Substitutions in a nanobody directed at a DUF2185 domain-containing protein

The surface that the nanobody covered on its target, a DUF2185 domain-containing protein, consisted mostly of strands and adjoining loops. It combined a group of aromatic and aliphatic side chains with a stretch rich in acidic residues. All structures and outcomes described here were computational predictions, not laboratory measurements.

Target sequence: MSKQFKENLDTAVFTSNYIMKENYPVVYVVHHEDGTWDFWGEQIIDESEIIVVSLRQILDIDPTILELNDLPVAFTAMRKSREDPWMVASKN

Starting nanobody: QVQLQESGGGLVQPGGSLRLSCAASGSLSRFLRLGWYRQPPGKQREWVATIILETLAIYADSVKGRFAISRDNAKNTVYLQMNDLKPEDTAVYYCNAEFKLRDSWGQGTQVTVSS

Structure prediction before any mutation:
């Protein structure tokens, strides 16, 4: 069976300009208690650098995110680079 | 880290209303998410409501249609309007502010719904 997220590919998700415009890797992923998703790079950012995109757009930029399709709410995933495995933990 | 302080809790009869406030010691605009959580007696803390980027409000199914989250950036305050309260809404309510894996939590305010 192919991996897929439970969310529609048109689902709004949160990320930064560094990910979408500057080709930095996604290294922090959060599946929040409210059901929303964040995809971050290593960069320190402020609110002005947050952008809302579709889940489809994130998967187009970084297909390795499909590995997290079953990450439960209130969990995070972190890695050092696109080539490193995800390390999963609860948010506490 | 910003300091958060909840207020507005108390004892209310079923069907009643309360408005909780969460005052922040600094600007709320630097946070992606502002939210309310609650811990019922003897249970784990559970998510109640979130407001994201000032406009997107999301609610747990158990409170949808009865609770409303809002924010006032000029006052650095987050609100939770709770209507049609039920005994199962009894809990300590906590305010939360979050940005990129960093959380700030309030100390909580007790809400008790009892006849």
């Amino acid at each position: 069976m192919s991996k897929q997220f439970k969310e529609n590919l048109d689902t709004a998700v949160f990320t930064s300009n560094y990910i979408m415009k500057e080709n930095y890797p996604v290294v922090y992923v959060v599946h929040h208690e409210d059901g929303t998703w964040d995809f971050w790079g290593e960069q320190i950012i402020d609110e002005s650098e947050i952008i809302v995109v579709s889940l489809r757009q994130i998967l187009d930029i970084d297909p390795t995110i499909l590995e997290l399709n079953d990450l439960p709410v209130a969990f995070t995933a972190m890695r050092k680079s696109r080539e490193d495995p995800w390390m999963v933990a609860s948010k506490n | 880290q910003v300091q958060l302080q909840e207020s507005g809790g108390g004892l209310v009869q079923p069907g009643g209303s309360l408005r909780l406030s969460c005052a922040a010691s600094g600007s709320l605009s630097r946070f992606l998410r502002l939210g309310w959580y609650r811990q019922p007696p003897g249970k784990q803390r559970e998510w109640v409501a979130t407001i994201i980027l000032e406009t997107l409000a999301i609610y747990a199914d158990s409170v949808k249609g009865r609770f409303a989250i809002s924010r006032d950036n000029a006052k650095n305050t987050v609100y939770l309007q709770m209507n049609d309260l039920k005994p199962e809404d009894t809990a300590v309510y906590y305010c939360n502010a979050e940005f990129k894996l960093r959380d700030s939590w309030g100390q909580g305010t007790q809400v008790t719904v009892s006849s």

Residues were numbered sequentially along each chain, without an antibody numbering scheme. In the starting complex, binder Leu32 in CDR1, Ile52 in CDR2, and Phe99, Lys100 and Leu101 in CDR3 met the target's nonpolar side chains. Binder Arg33, Thr50 and Ile58, with framework residues Tyr37 and Trp47, faced the acidic stretch containing target Glu33, Asp34 and Asp38. Each mutant was made from, and compared with, the best design so far, termed the incumbent.

Changing lysine 100 to arginine in CDR3 lowered the binder's predicted affinity. Both residues packed on target Trp40 and hydrogen-bonded to the backbone of Gly41 and Gln43, but arginine touched Tyr28 in place of Ile45. Binder Leu32 also lost target Phe14, and binder Tyr37 lost its hydrogen bond to Glu33, suggesting that the bulkier cation unsettled the wider interface. Lysine was retained.

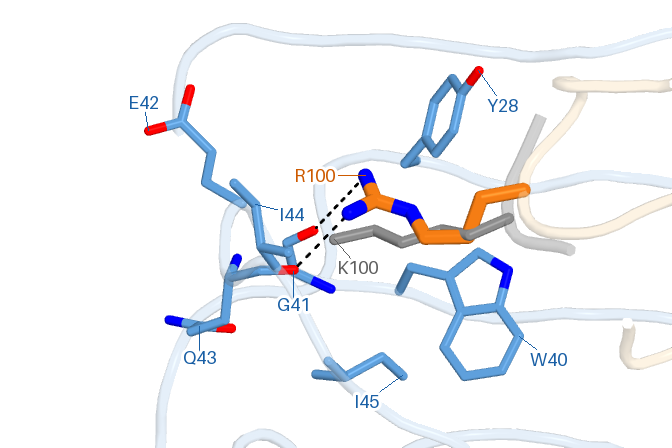
Lysine 100 (gray) to arginine (orange), with target residues in blue, including Tyr28, Trp40 and Ile45. Dashes in these pictures mark polar contacts in a single prediction; the description keeps to bonds found in a majority of the models.

The prediction for phenylalanine 99 to tyrosine placed it far below the incumbent. Phenylalanine had rested against target Ile45, Asp46 and Ile50, whereas tyrosine made only a hydrogen bond to the Ile45 backbone. The added hydroxyl probably drew the ring out of a largely nonpolar seat. New contacts elsewhere, including a salt bridge from binder Glu98 to target Lys91, did not compensate.

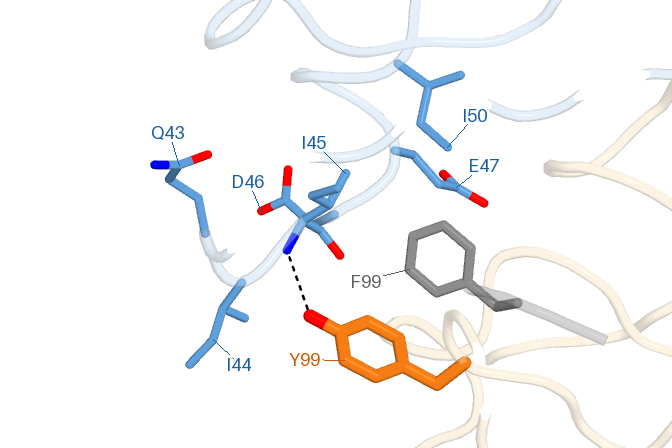
Phenylalanine 99 to tyrosine, beside target Ile45, Asp46 and Ile50.

When threonine 50 was changed to arginine in CDR2, binding was predicted to weaken. Threonine had packed against target Asp34 and hydrogen-bonded to it. Arginine formed salt bridges with both Glu33 and Asp34, but also brought its charge near target Lys91. That repulsion, with the cost of ordering a long side chain, may have outweighed the new ion pairs.

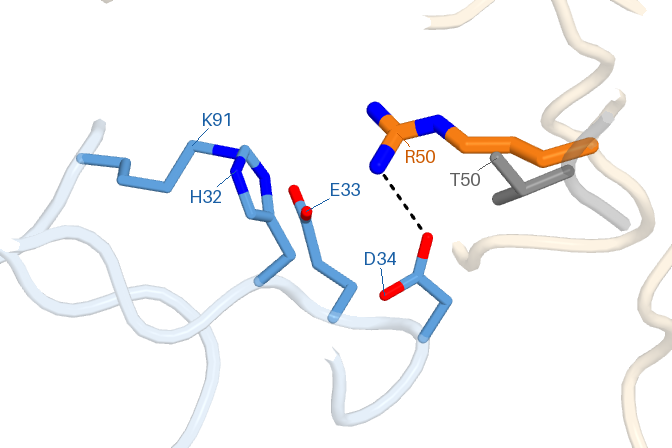
Threonine 50 to arginine, with target Glu33, Asp34 and Lys91.

Leucine 32 to asparagine yielded a binder expected to hold the target far less firmly than the incumbent. Leucine had sat among target Phe14, Trp40 and Ile50, and the mutant could not be placed reliably on the target. Asparagine is similar in size but polar, so its amide was probably a poor match for this hydrophobic cluster.

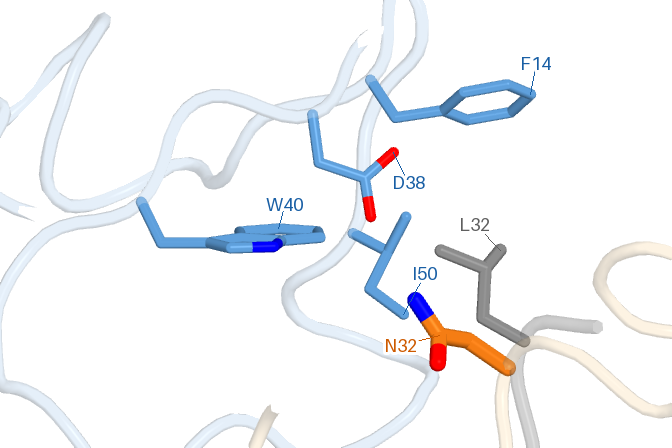
Leucine 32 to asparagine, with target Phe14, Trp40 and Ile50.

Together, lysine 100 to alanine and leucine 101 to methionine raised the predicted affinity. Alanine gave up lysine's hydrogen bonds to the target backbone but still touched Trp40 and Ile45. Methionine preserved leucine's contacts with target Tyr28 and Val30 and added Trp40, while binder Phe99 gained target Glu47. Better nonpolar packing may have repaid the lost hydrogen bonds, although neither substitution was tested alone. This mutant became the incumbent.

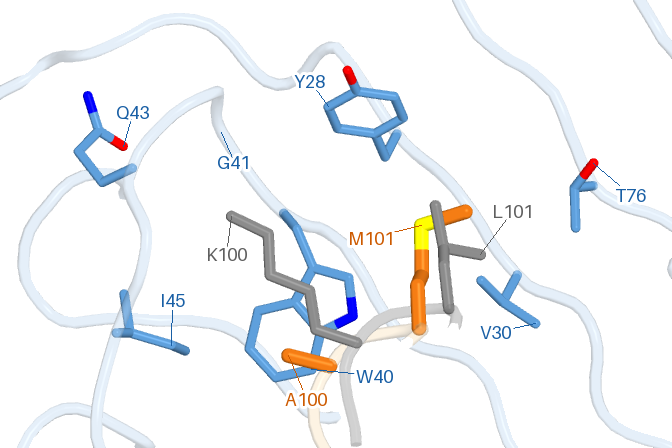
Lysine 100 to alanine and leucine 101 to methionine, near target Tyr28, Val30, Trp40 and Ile45.

Modelling ranked the CDR1 pair arginine 30 to tyrosine and leucine 32 to phenylalanine far below the incumbent. Arg30 had only grazed target Glu47, and tyrosine found no stable partner. Phenylalanine met the same target residues as leucine, but binder Ile52 lost target Thr36 and binder Ala100 lost Ile45, alongside some gains elsewhere. The larger ring may have shifted the binder, though the two substitutions could not be separated.

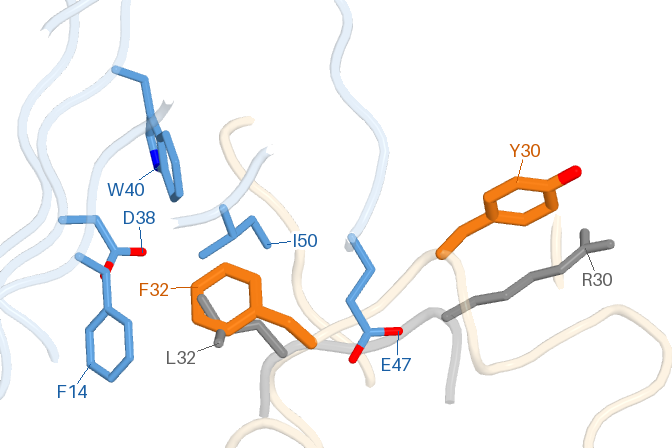
Arginine 30 to tyrosine and leucine 32 to phenylalanine, with target Phe14, Trp40, Glu47 and Ile50.

With arginine 102 changed to glutamate in CDR3, computed binding weakened sharply. Arginine had hydrogen-bonded to the backbone of target Ile45, whereas glutamate made no lasting contact, and binder Ala100 came away from Trp40 and Ile45. A carboxylate cannot donate that hydrogen bond, and it may also have been repelled by the acidic residues following Ile45 in the target.

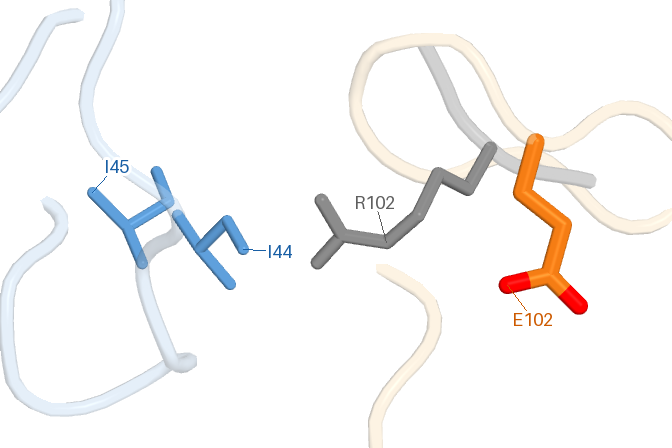
Arginine 102 to glutamate, beside target Ile44 and Ile45.

Arginine 33 to leucine in CDR1, combined with methionine 101 to leucine, gave a binder with a much looser predicted grip and no dependable binding orientation. Arg33 had formed salt bridges with target Asp34 and Asp38 and hydrogen bonds to His32 and Thr36, none of which a leucine side chain can supply. Because the starting design had accommodated Leu101, the loss of arginine was the likelier cause, but it was not isolated.

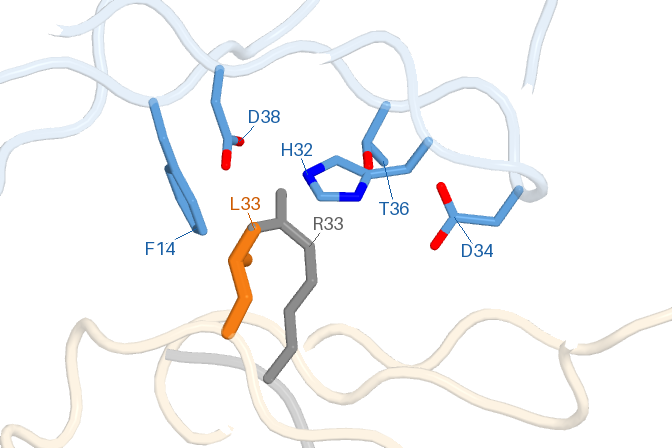
Arginine 33 to leucine, with target His32, Asp34, Thr36 and Asp38.

Threonine 50 to serine with arginine 102 to isoleucine greatly reduced the modelled affinity. Serine reproduced threonine's hydrogen bond and packing with target Asp34. Isoleucine lost arginine's bond to the target Ile45 backbone without a steady replacement, and binder Met101 parted from Trp40. These contacts and the earlier glutamate mutant pointed toward position 102, without excluding a contribution from serine.

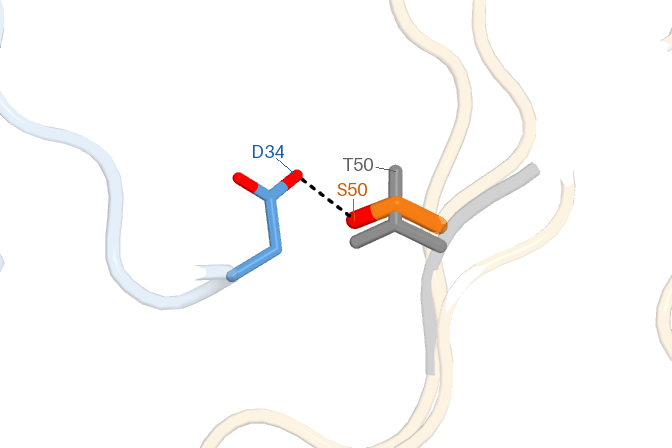
Threonine 50 to serine, beside target Asp34.

Phenylalanine 99 to histidine fell far below the incumbent in the predictions. Phenylalanine had lain against target Ile45, Asp46, Glu47 and Ile50, but no convincing complex emerged with histidine. As with tyrosine, keeping an aromatic ring was not enough, which suggested that this position tolerated added polarity poorly.

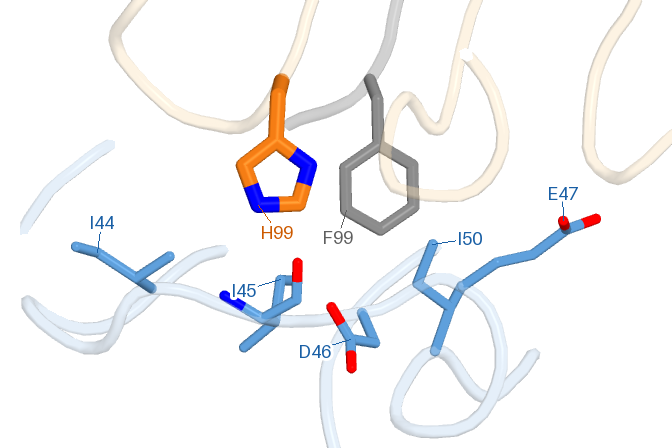
Phenylalanine 99 to histidine, with target Ile45, Asp46, Glu47 and Ile50.

When threonine 50 to valine and leucine 53 to phenylalanine were introduced into CDR2, binding was predicted to weaken greatly, and the binder's placement became uncertain. Valine resembles threonine in shape but lacks the hydroxyl for a hydrogen bond to target Asp34. Leu53 had only brushed target Phe14, and a ring there might not have fitted. Either substitution could have been responsible.

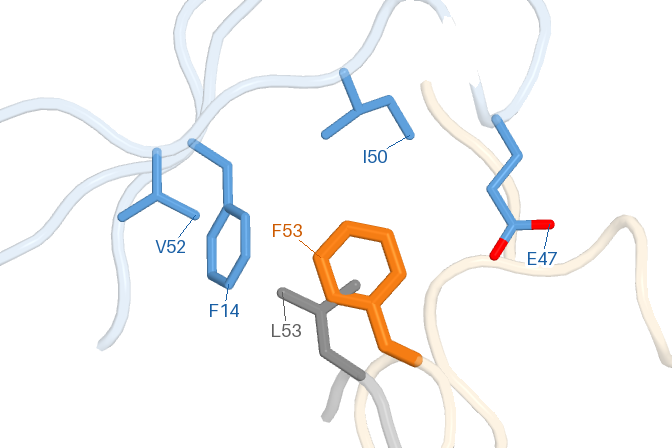
Leucine 53 to phenylalanine, with target Phe14, Glu47, Ile50 and Val52.

Isoleucine 58 to leucine in CDR2 produced a binder expected to hold the target about as firmly as the incumbent. Both isomers leaned on target Asp34 and no other contact changed, so the branching of this side chain appeared to matter little. The incumbent kept its isoleucine.

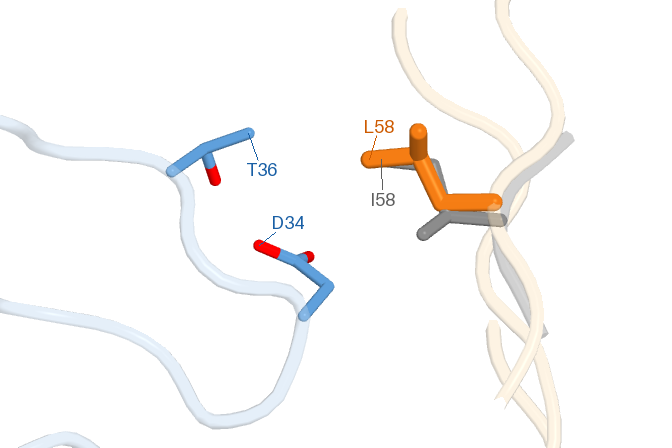
Isoleucine 58 to leucine, near target Asp34 and Thr36.

Changing phenylalanine 99 to leucine increased the computed affinity. Leucine kept the contacts with target Ile45, Asp46 and Ile50 and dropped Glu47, while binder Met101 exchanged target Val30 and Trp40 for Met78. Unlike tyrosine and histidine, leucine is wholly nonpolar, and its smaller size may have let CDR3 settle more favorably. The substitution was carried forward.

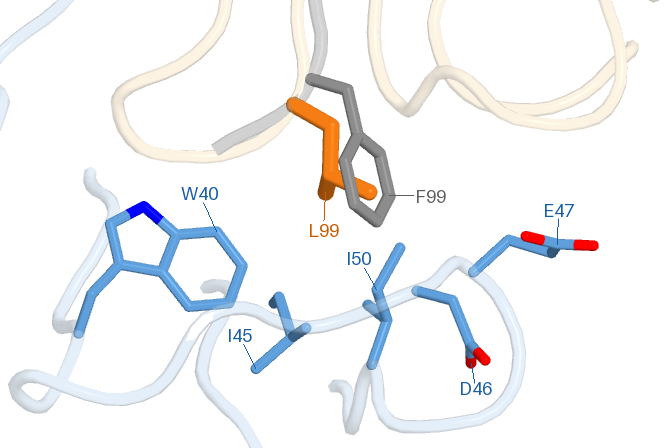
Phenylalanine 99 to leucine, with target Trp40, Ile45, Asp46 and Ile50.

The prediction for arginine 30 to glutamine with isoleucine 58 to lysine placed it above the incumbent. Arg30 had by then packed against target Glu47, which glutamine scarcely reached. Lysine lay against target Asp34 as isoleucine had, and its charge may have suited that acidic loop, although no salt bridge appeared. Binder Leu53 and Leu99 gained packing on target Phe14 and Trp40, respectively, while binder Thr50 lost its packing on Asp34. Both substitutions were kept, their separate contributions unresolved.

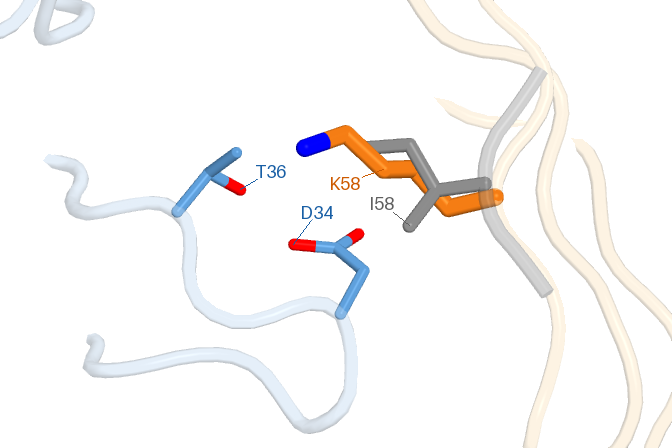
Isoleucine 58 to lysine, near target Asp34 and Thr36.

With arginine 33 changed to methionine and alanine 100 to glycine, predicted binding became far weaker, and no reliable complex was obtained. Methionine has much of arginine's length but no charge to pair with target Asp34 and Asp38. Glycine removed the methyl group next to target Trp40 and Ile45 and may have loosened CDR3. The result was consistent with a need for Arg33, again without isolating it.

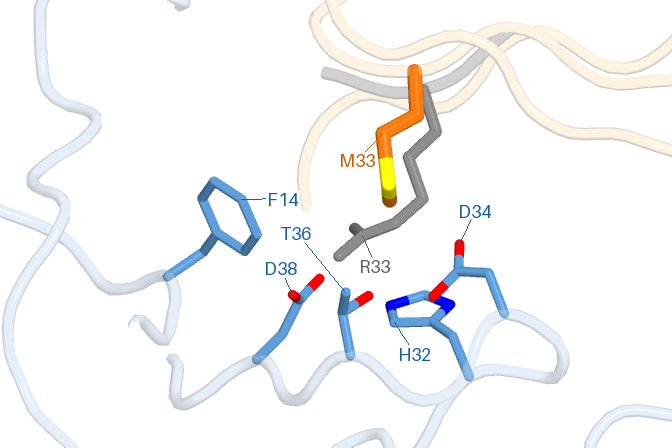
Arginine 33 to methionine, laid onto the earlier design's pose, with target His32, Asp34, Thr36 and Asp38.

Leucine 32 to methionine with alanine 100 to valine yielded a binder modelled to grip less firmly than the incumbent. Methionine retained target Phe14, Trp40 and Ile50, and valine added Tyr28 to alanine's contacts. However, binder Leu99 lost target Trp40 and Ile45. The branched valine may have crowded its neighbor, or the flexible methionine may have filled its site less well. Neither was kept.

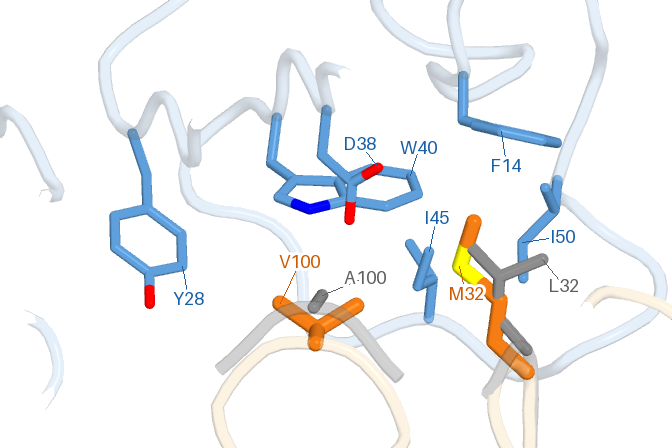
Leucine 32 to methionine and alanine 100 to valine, with target Phe14, Tyr28, Trp40, Ile45 and Ile50.

The best design overall carried arginine 30 to glutamine, isoleucine 58 to lysine, phenylalanine 99 to leucine, lysine 100 to alanine and leucine 101 to methionine. It ranked far above the starting nanobody, and its interface was predicted with confidence.

Final nanobody: QVQLQESGGGLVQPGGSLRLSCAASGSLSQFLRLGWYRQPPGKQREWVATIILETLAKYADSVKGRFAISRDNAKNTVYLQMNDLKPEDTAVYYCNAELAMRDSWGQGTQVTVSS

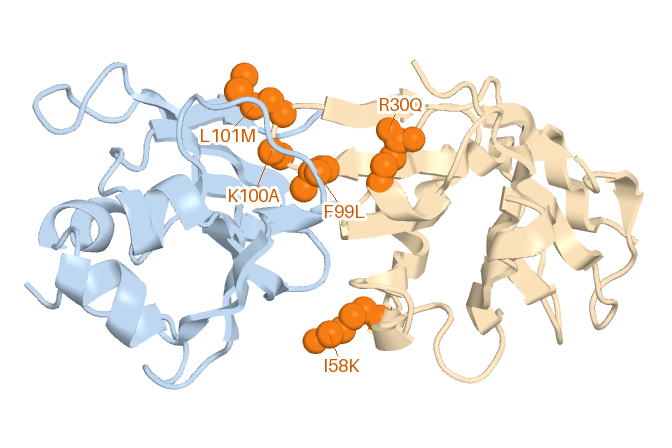
The final complex, with the target in pale blue, the binder in pale orange and the side chains that differ from the start as orange spheres.

The predictions favored a binder that met the target's hydrophobic surface with nonpolar side chains of modest bulk. Binder Leu32 covered target Phe14, Trp40 and Ile50, Leu99 and the small Ala100 covered Trp40 and Ile45, and Met101 reached Tyr28 and Met78. On the acidic stretch they favored binder Arg33, paired with target Asp34 and Asp38, alongside Tyr37 and Trp47, which were never varied. They also favored Arg102 as a hydrogen-bond donor to the target Ile45 backbone. Position 58 was more permissive, and the benefit of Lys58 with Gln30, like that of Ala100 with Met101, was seen only as a pair.

The predictions argued against polar side chains at binder positions 32 and 99, arginine at 50 or 100, and glutamate at 102. On the weaker evidence of paired substitutions, they also discouraged nonpolar replacements for Arg33 or Arg102, and phenylalanine or methionine at 32. New salt bridges were a poor guide by themselves, since every mutant that gained one ranked below its incumbent.